Side-chain substitutions in a minibinder against a bacterial ATP-binding protein

The binder covered a largely hydrophobic surface on its target, a bacterial ATP-binding protein, where the face of a helix lay beside the exposed edge of a β-sheet. In the starting design, the first helix of the 93-residue minibinder rested against the target helix, its fourth strand paired with the sheet edge, and its second helix lay across the neighbouring strands. All structures and outcomes described here reflect computational predictions of the interface, and none was measured in a laboratory.

Target sequence: MTEALEKEAEDNDLKMGIANNIFTIFIELSQNMMNYSKSKNIQNKASAKSGLIIVGKDAFNNYYIHSQNIISLEDKVKLEKKLETIMTLDKEGIKKKYRELRREGREKHSLGAGIGFYEIAKRCDKFNYEFELINKKRFYFTFKTFINTN

Starting binder sequence: MRRIIIYFRNRKRRERVYDDDDDDDLSPLSRLARVLARRFNKRFPGFALEAVIVRKKDGTDLFVFAYDDLEEELRRLLEEDEEYEIIFPFDFE

This is the structural model for those sequences.
Amino acid sequence: MTEALEKEAEDNDLKMGIANNIFTIFIELSQNMMNYSKSKNIQNKASAKSGLIIVGKDAFNNYYIHSQNIISLEDKVKLEKKLETIMTLDKEGIKKKYRELRREGREKHSLGAGIGFYEIAKRCDKFNYEFELINKKRFYFTFKTFINTN
Amino acid sequence: MRRIIIYFRNRKRRERVYDDDDDDDLSPLSRLARVLARRFNKRFPGFALEAVIVRKKDGTDLFVFAYDDLEEELRRLLEEDEEYEIIFPFDFE
Repeated sequence: MTEALEKEAEDNDLKMGIANNIFTIFIELSQNMMNYSKSKNIQNKASAKSGLIIVGKDAFNNYYIHSQNIISLEDKVKLEKKLETIMTLDKEGIKKKYRELRREGREKHSLGAGIGFYEIAKRCDKFNYEFELINKKRFYFTFKTFINTN
Repeated sequence: MRRIIIYFRNRKRRERVYDDDDDDDLSPLSRLARVLARRFNKRFPGFALEAVIVRKKDGTDLFVFAYDDLEEELRRLLEEDEEYEIIFPFDFE
């Protein structure tokens, strides 16, 4: 108990490299939700966006970061195309494509919309995605990442 | 130092559930969640943050960020037969 309170001021439970991966995945998934998310409820001024991100740890001390939000059919088509491309690559291919997109972004003074998923893919050990139809215009988009800490 | 205060925002749901959690026994995931919440607020100022800790039946904790209808979204991600308890809230720096 004595040292636990001191660790609240610092993140001492994770190696710095793993913590940075979790943080980066979390931020990239958050950015994705802000770019694509649609609301089921048209309510207040705070934003009608819907979605959540879960950060959890399994029994073997490995971490997972899952997200789910609602997207339009148009965005489902775009996302599916990007994700299918990423799924054809092994880890080295992902790293190579990430470097290419990074360089192109600097040359054009903007980062392309697709680099975020390459950022995620290179920082986790496994990932999966699903699209689930809600109605003609809306899908649940689920993205799941897994980080092995062993 | 910043606080993240988490409320249910749903006109038809029950009142906020406050946990009687002690400061003495925060899980490692709770400490990570505080770092994530601080960095989220720094990165995306002006967005409303709803976040809770969900304790599953097996005792593991999840940190959950949500923008709307948190309870409904949680049911979608948790397995249908899973039981959970919502734990509220913690102070941030």

Each candidate was made from, and compared with, the best design so far, called the parent. Substitutions always refer to the binder, and residues of the target are identified as such.

1. The first candidate carried E73->I in the second helix, where the glutamate packed against target L52. Relative to the parent, the substitution was predicted to disfavor complex formation, and it was dropped. No reliable pose emerged, leaving the new contacts unknown. A β-branched residue may have suited the helix poorly, or the site may have needed a polar tip.

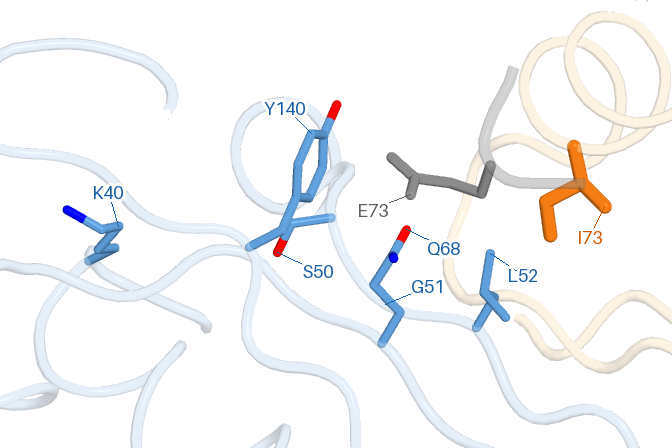
E73->I beside target G51, L52 and Q68, with the old side chain in gray, the new one in orange and target residues in blue. Here and below, any dashes link polar atoms that lie close in one sampled model; only those that persist from model to model count as bonds in the text.

2. F40->E replaced a phenylalanine of the first helix that lay on target F26, S30 and M34. It left the modelled hold on the target looser, and the parent was retained. The complex could not be placed with confidence, plausibly because a carboxylate had taken the place of a ring in a mostly nonpolar pocket.

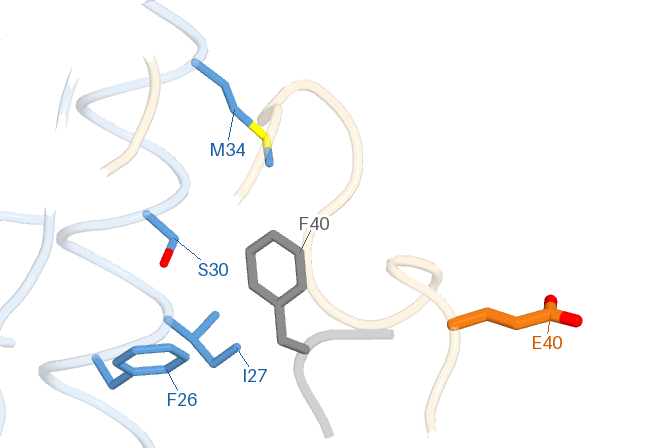
F40->E, laid onto the parent's pose, with target F26, I27, S30 and M34.

3. L36->N altered the same helix one turn earlier, where the leucine touched target F23, F26 and V55. The binder was now expected to bind less readily, and the substitution was discarded. Again there was no dependable pose. Asparagine is close to leucine in size, but its amide would probably find no hydrogen-bond partner among these hydrophobic side chains.

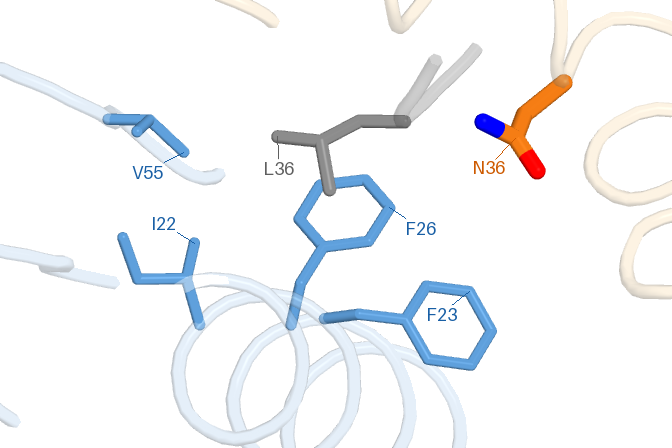
L36->N, laid onto the parent's pose, with target I22, F23, F26 and V55.

4. R11->K exchanged a loop arginine that had no persistent contact with the target. Predicted binding remained comparable, so the parent stood. The lysine made no lasting contact either, consistent with a charge-preserving change away from the interface.

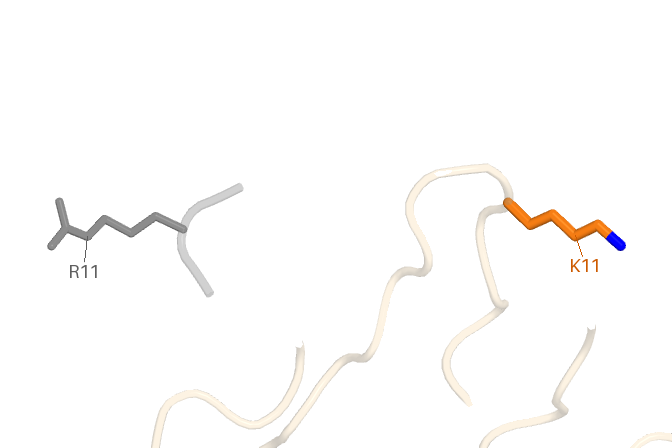
R11->K, with the parent laid onto the new pose and no target residue close enough to be drawn.

5. E72->I + E73->Q removed adjacent charges from the second helix, where E72 formed a salt bridge with target K40 and E73 touched target L52. The pair seemed to leave computed complex formation unaffected and was not adopted. I72 made no stable contact, while Q73 still met target L52. The pose shifted, bringing binder V35 against target E8 and binder F65 against target I53 and V55, and separating binder R76 from target E132. Neither glutamate appeared essential, although gains may have masked losses.

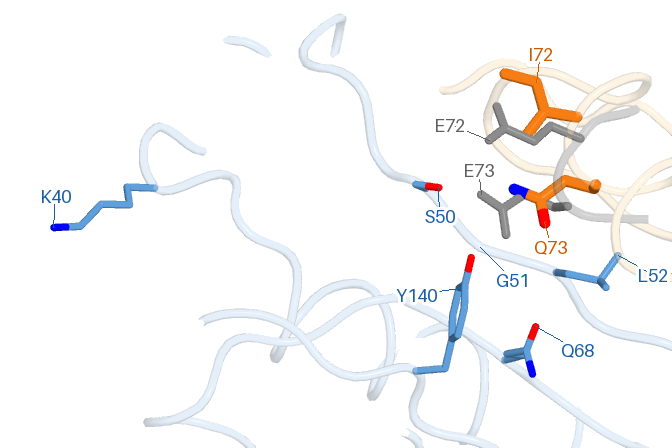
E72->I + E73->Q with target K40, G51, L52 and Q68.

6. D23->E lengthened an acidic loop residue that did not regularly touch the target. The predicted hold stayed about as it was, and the parent was kept. E23 likewise remained out of contact. Binder V35 came to touch target E8, with no evident benefit.

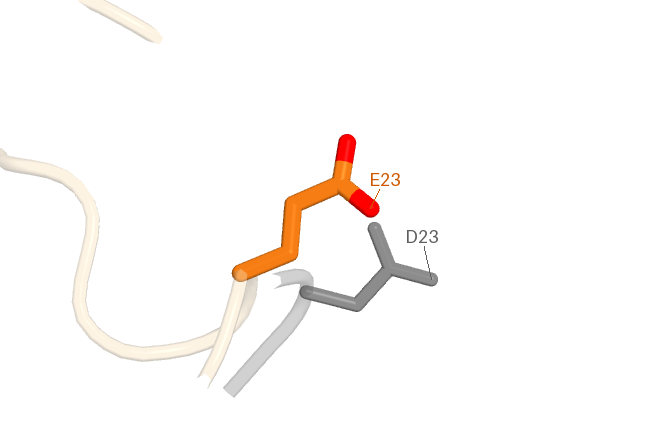
D23->E, with no target residue near enough to be drawn.

7. F65->A truncated a residue of the fourth strand that packed on target F26 and shared a backbone hydrogen bond with target I53. The binder was predicted to bind far more readily, and this candidate became the parent. Alanine preserved both interactions in a shifted pose. Binder F63 now reached target F26 and binder E73 hydrogen-bonded to the backbone of target G51, although the salt bridge from binder R76 to target E132 was lost. The large ring had probably crowded the junction, and a methyl group may have let its neighbours settle against the target.

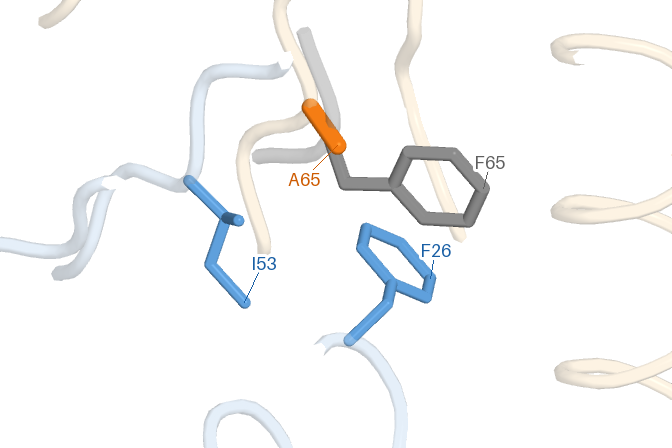
F65->A with target F26 and I53.

8. V64->E changed the preceding strand residue, which rested on target L52 and I54. Predicted binding deteriorated sharply, and the substitution was rejected. No trustworthy pose was obtained. Valine favors β-structure and matched these aliphatic neighbours, whereas glutamate would likely have buried a charge beside the paired strands.

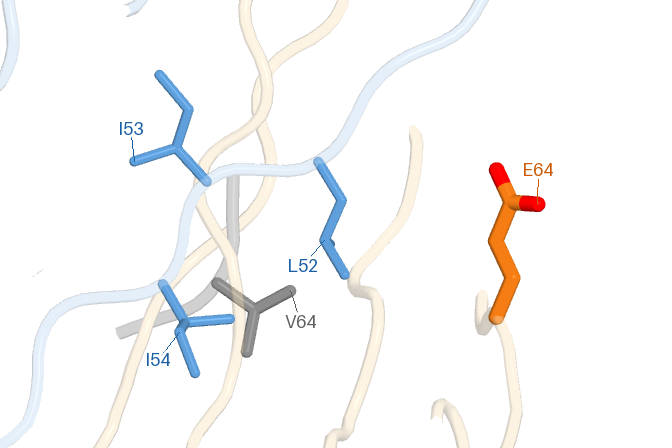
V64->E, laid onto the parent's pose, with target L52, I53 and I54.

9. R43->V + F47->V shortened side chains in the first helix and the following loop. R43 had packed on target I27 and hydrogen-bonded to target Q31, and F47 had touched target M34. Together they appeared in the model to disfavor complex formation strongly, and neither was carried forward. The valines still reached target I27 and M34, but the pose moved, and the bonds to target Q31 and from binder E73 to target G51 disappeared. Shorter side chains may have covered the target helix less well, though the two effects could not be separated.

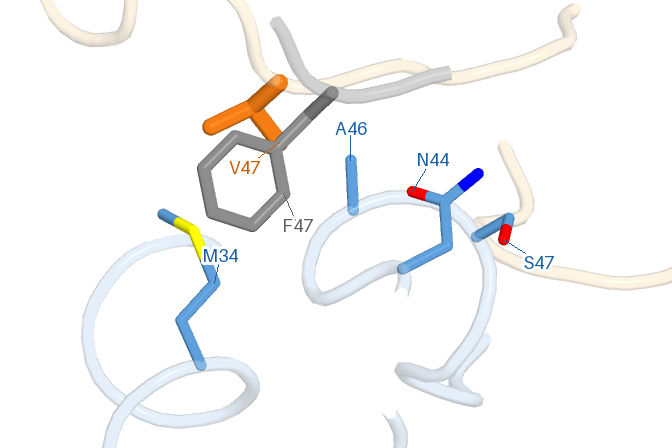
F47->V with target M34, N44, A46 and S47.

10. F63->Y + D68->P flanked the central stretch of the fourth strand. F63 packed on target F26 and V55 and paired with the backbone of the latter, while D68, in the next loop, only grazed target A48 and K49. The computed hold was looser, so the parent remained. The tyrosine kept the phenylalanine's contacts and P68 met target S50. However, binder Y67 no longer packed on target G51, binder E73 lost its bond to that glycine, and binder L77 left target L52. Proline may have distorted the loop, but the added hydroxyl could also have contributed.

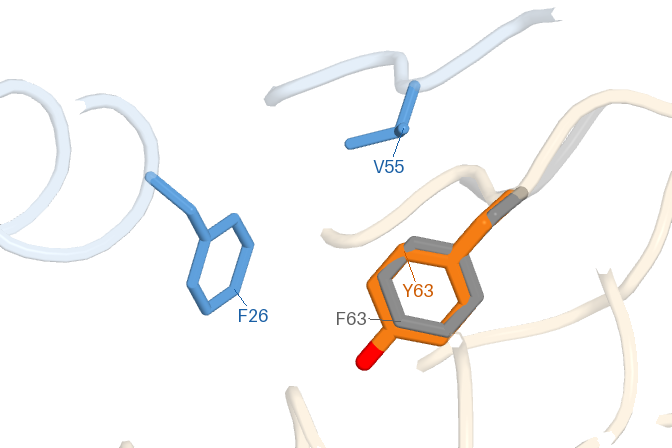
F63->Y with target F26 and V55.

11. Y67->E replaced a loop tyrosine that hydrogen-bonded to target S30 and lay against target M33 and G51. The binder was expected to bind much less readily, and the candidate was set aside. Its position on the target was uncertain. Glutamate could still accept hydrogen bonds, so the likelier problem was the exchange of a broad ring for a charge next to methionine.

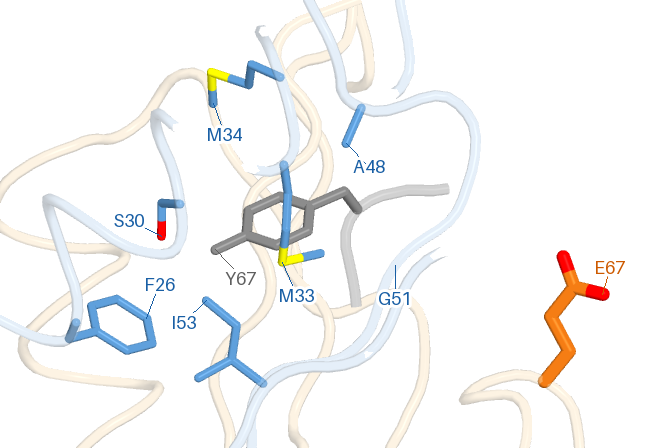
Y67->E, laid onto the parent's pose, with target S30, M33, M34 and G51.

12. R39->M + R43->K substituted arginines of the first helix. R39 hydrogen-bonded to target N20 and packed on target F23, while R43 did the same with target Q31 and I27, respectively. Modelled binding deteriorated, and the parent kept its arginines. The replacements preserved the packing and M39 added target M1, but the hydrogen bonds vanished, as did that from binder E73 to target G51. This suggested that at least one guanidinium group supplied something a long side chain alone could not.

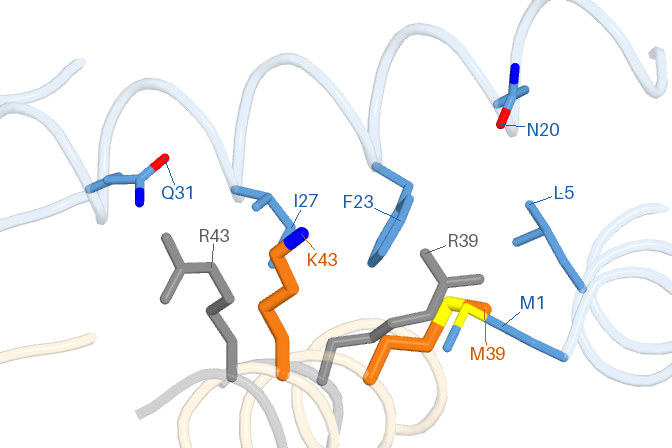
R39->M + R43->K with target M1, N20, F23, I27 and Q31.

13. V35->E introduced a charge into the first helix where valine touched target F23. It was predicted to favor complex formation and was incorporated into the parent. The glutamate also packed on target F23, and the contacts offered no explanation for the gain. Its greater helix propensity may have helped, with the carboxylate remaining in solvent.

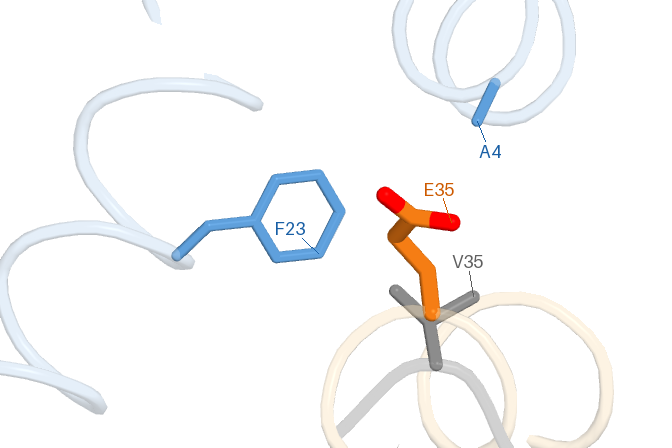
V35->E with target A4 and F23.

14. E73->L revisited the glutamate of the second helix, which now packed on target G51 and L52 and hydrogen-bonded to the glycine's backbone. The predicted hold was looser, and the glutamate was retained. Leucine touched target S50, G51 and L52 but could not form the side-chain bond, and binder D68 lost its contacts with target A48 and K49. Leucine suits helices, so branching could not account for both this result and that with isoleucine. Since glutamine had been tolerated alongside E72->I, a preference for polarity was the simpler inference.

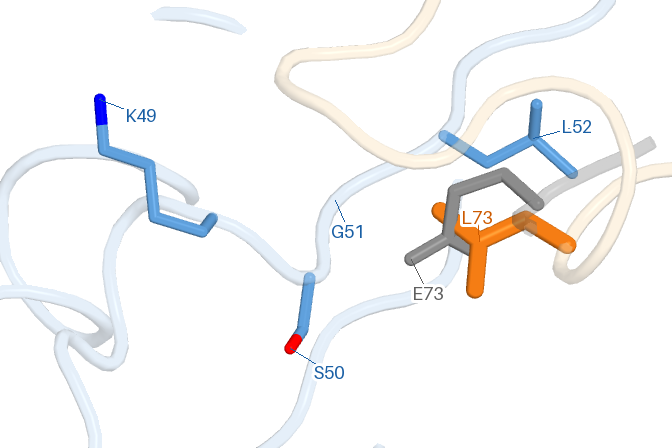
E73->L with target K49, S50, G51 and L52.

15. Y67->F + L77->Y removed a hydroxyl from the loop and added an aromatic ring to the second helix. In this parent, Y67 packed on target M33, M34, K49 and G51, sharing a backbone bond with the last, and L77 lay on target L52 and I54. Predicted binding improved, and both substitutions were kept. F67 preserved everything except the packing on target G51. Y77 retained the leucine's partners and extended to target H66, adding packing and a hydrogen bond. Binder L62 reached target I54 and binder E73 bonded to target Q68, while the hydrogen bonds from binder D68 to target K49 and binder R76 to target Q68 were lost. The reach to target H66 was a plausible source of the gain, but neither substitution was tested alone.

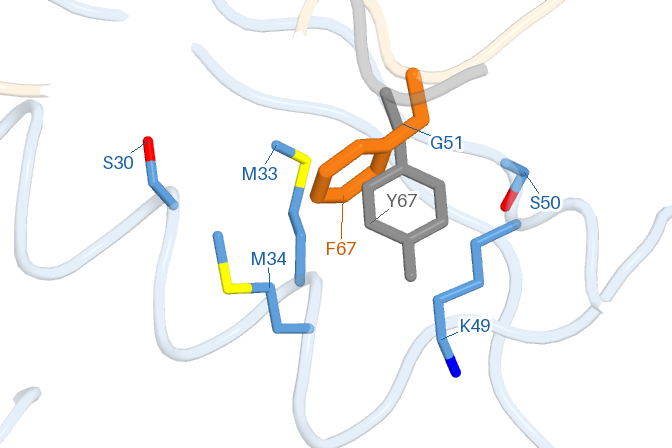
Y67->F with target S30, M33, M34, K49 and G51.

The best design overall carried V35->E + F65->A + Y67->F + L77->Y. Its interface was modelled with confidence, and it was predicted to bind far better than the starting design.

Final binder sequence: MRRIIIYFRNRKRRERVYDDDDDDDLSPLSRLARELARRFNKRFPGFALEAVIVRKKDGTDLFVAAFDDLEEELRRYLEEDEEYEIIFPFDFE

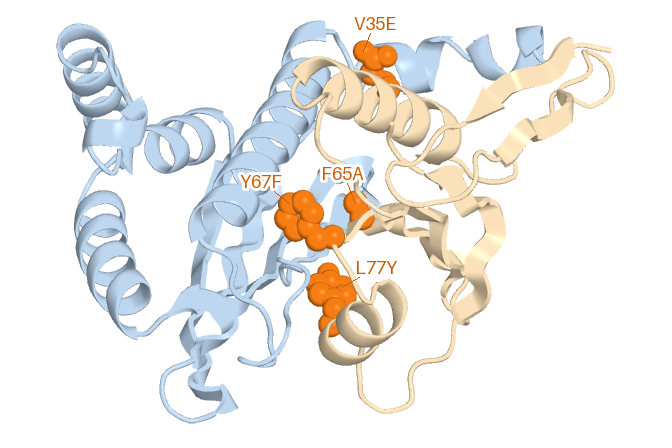
The whole final complex, with the target in pale blue, the binder in pale orange and the side chains that differ from the start as orange spheres.

The predictions favored a hydrophobic centre with a polar rim. Binder L36 and F40 covered the patch around target F23, F26 and M34, and V64 rested on target L52 and I54. The fourth strand paired with target I53 and V55, and fared much better with a small alanine than with phenylalanine at binder position 65. Binder position 67 suited an aromatic ring against target M33 and M34, apparently without needing a hydroxyl, and the best design used tyrosine at 77 to reach target H66. Around the edge, the predictions favored glutamate at binder position 35, a polar side chain at 73 and, on the evidence of paired substitutions, arginines at 39 and 43. They argued against the polar or charged replacements tried at 36, 40, 64 and 67, aliphatic residues at 73, shortening 43 and 47 together, and combining tyrosine at 63 with proline at 68.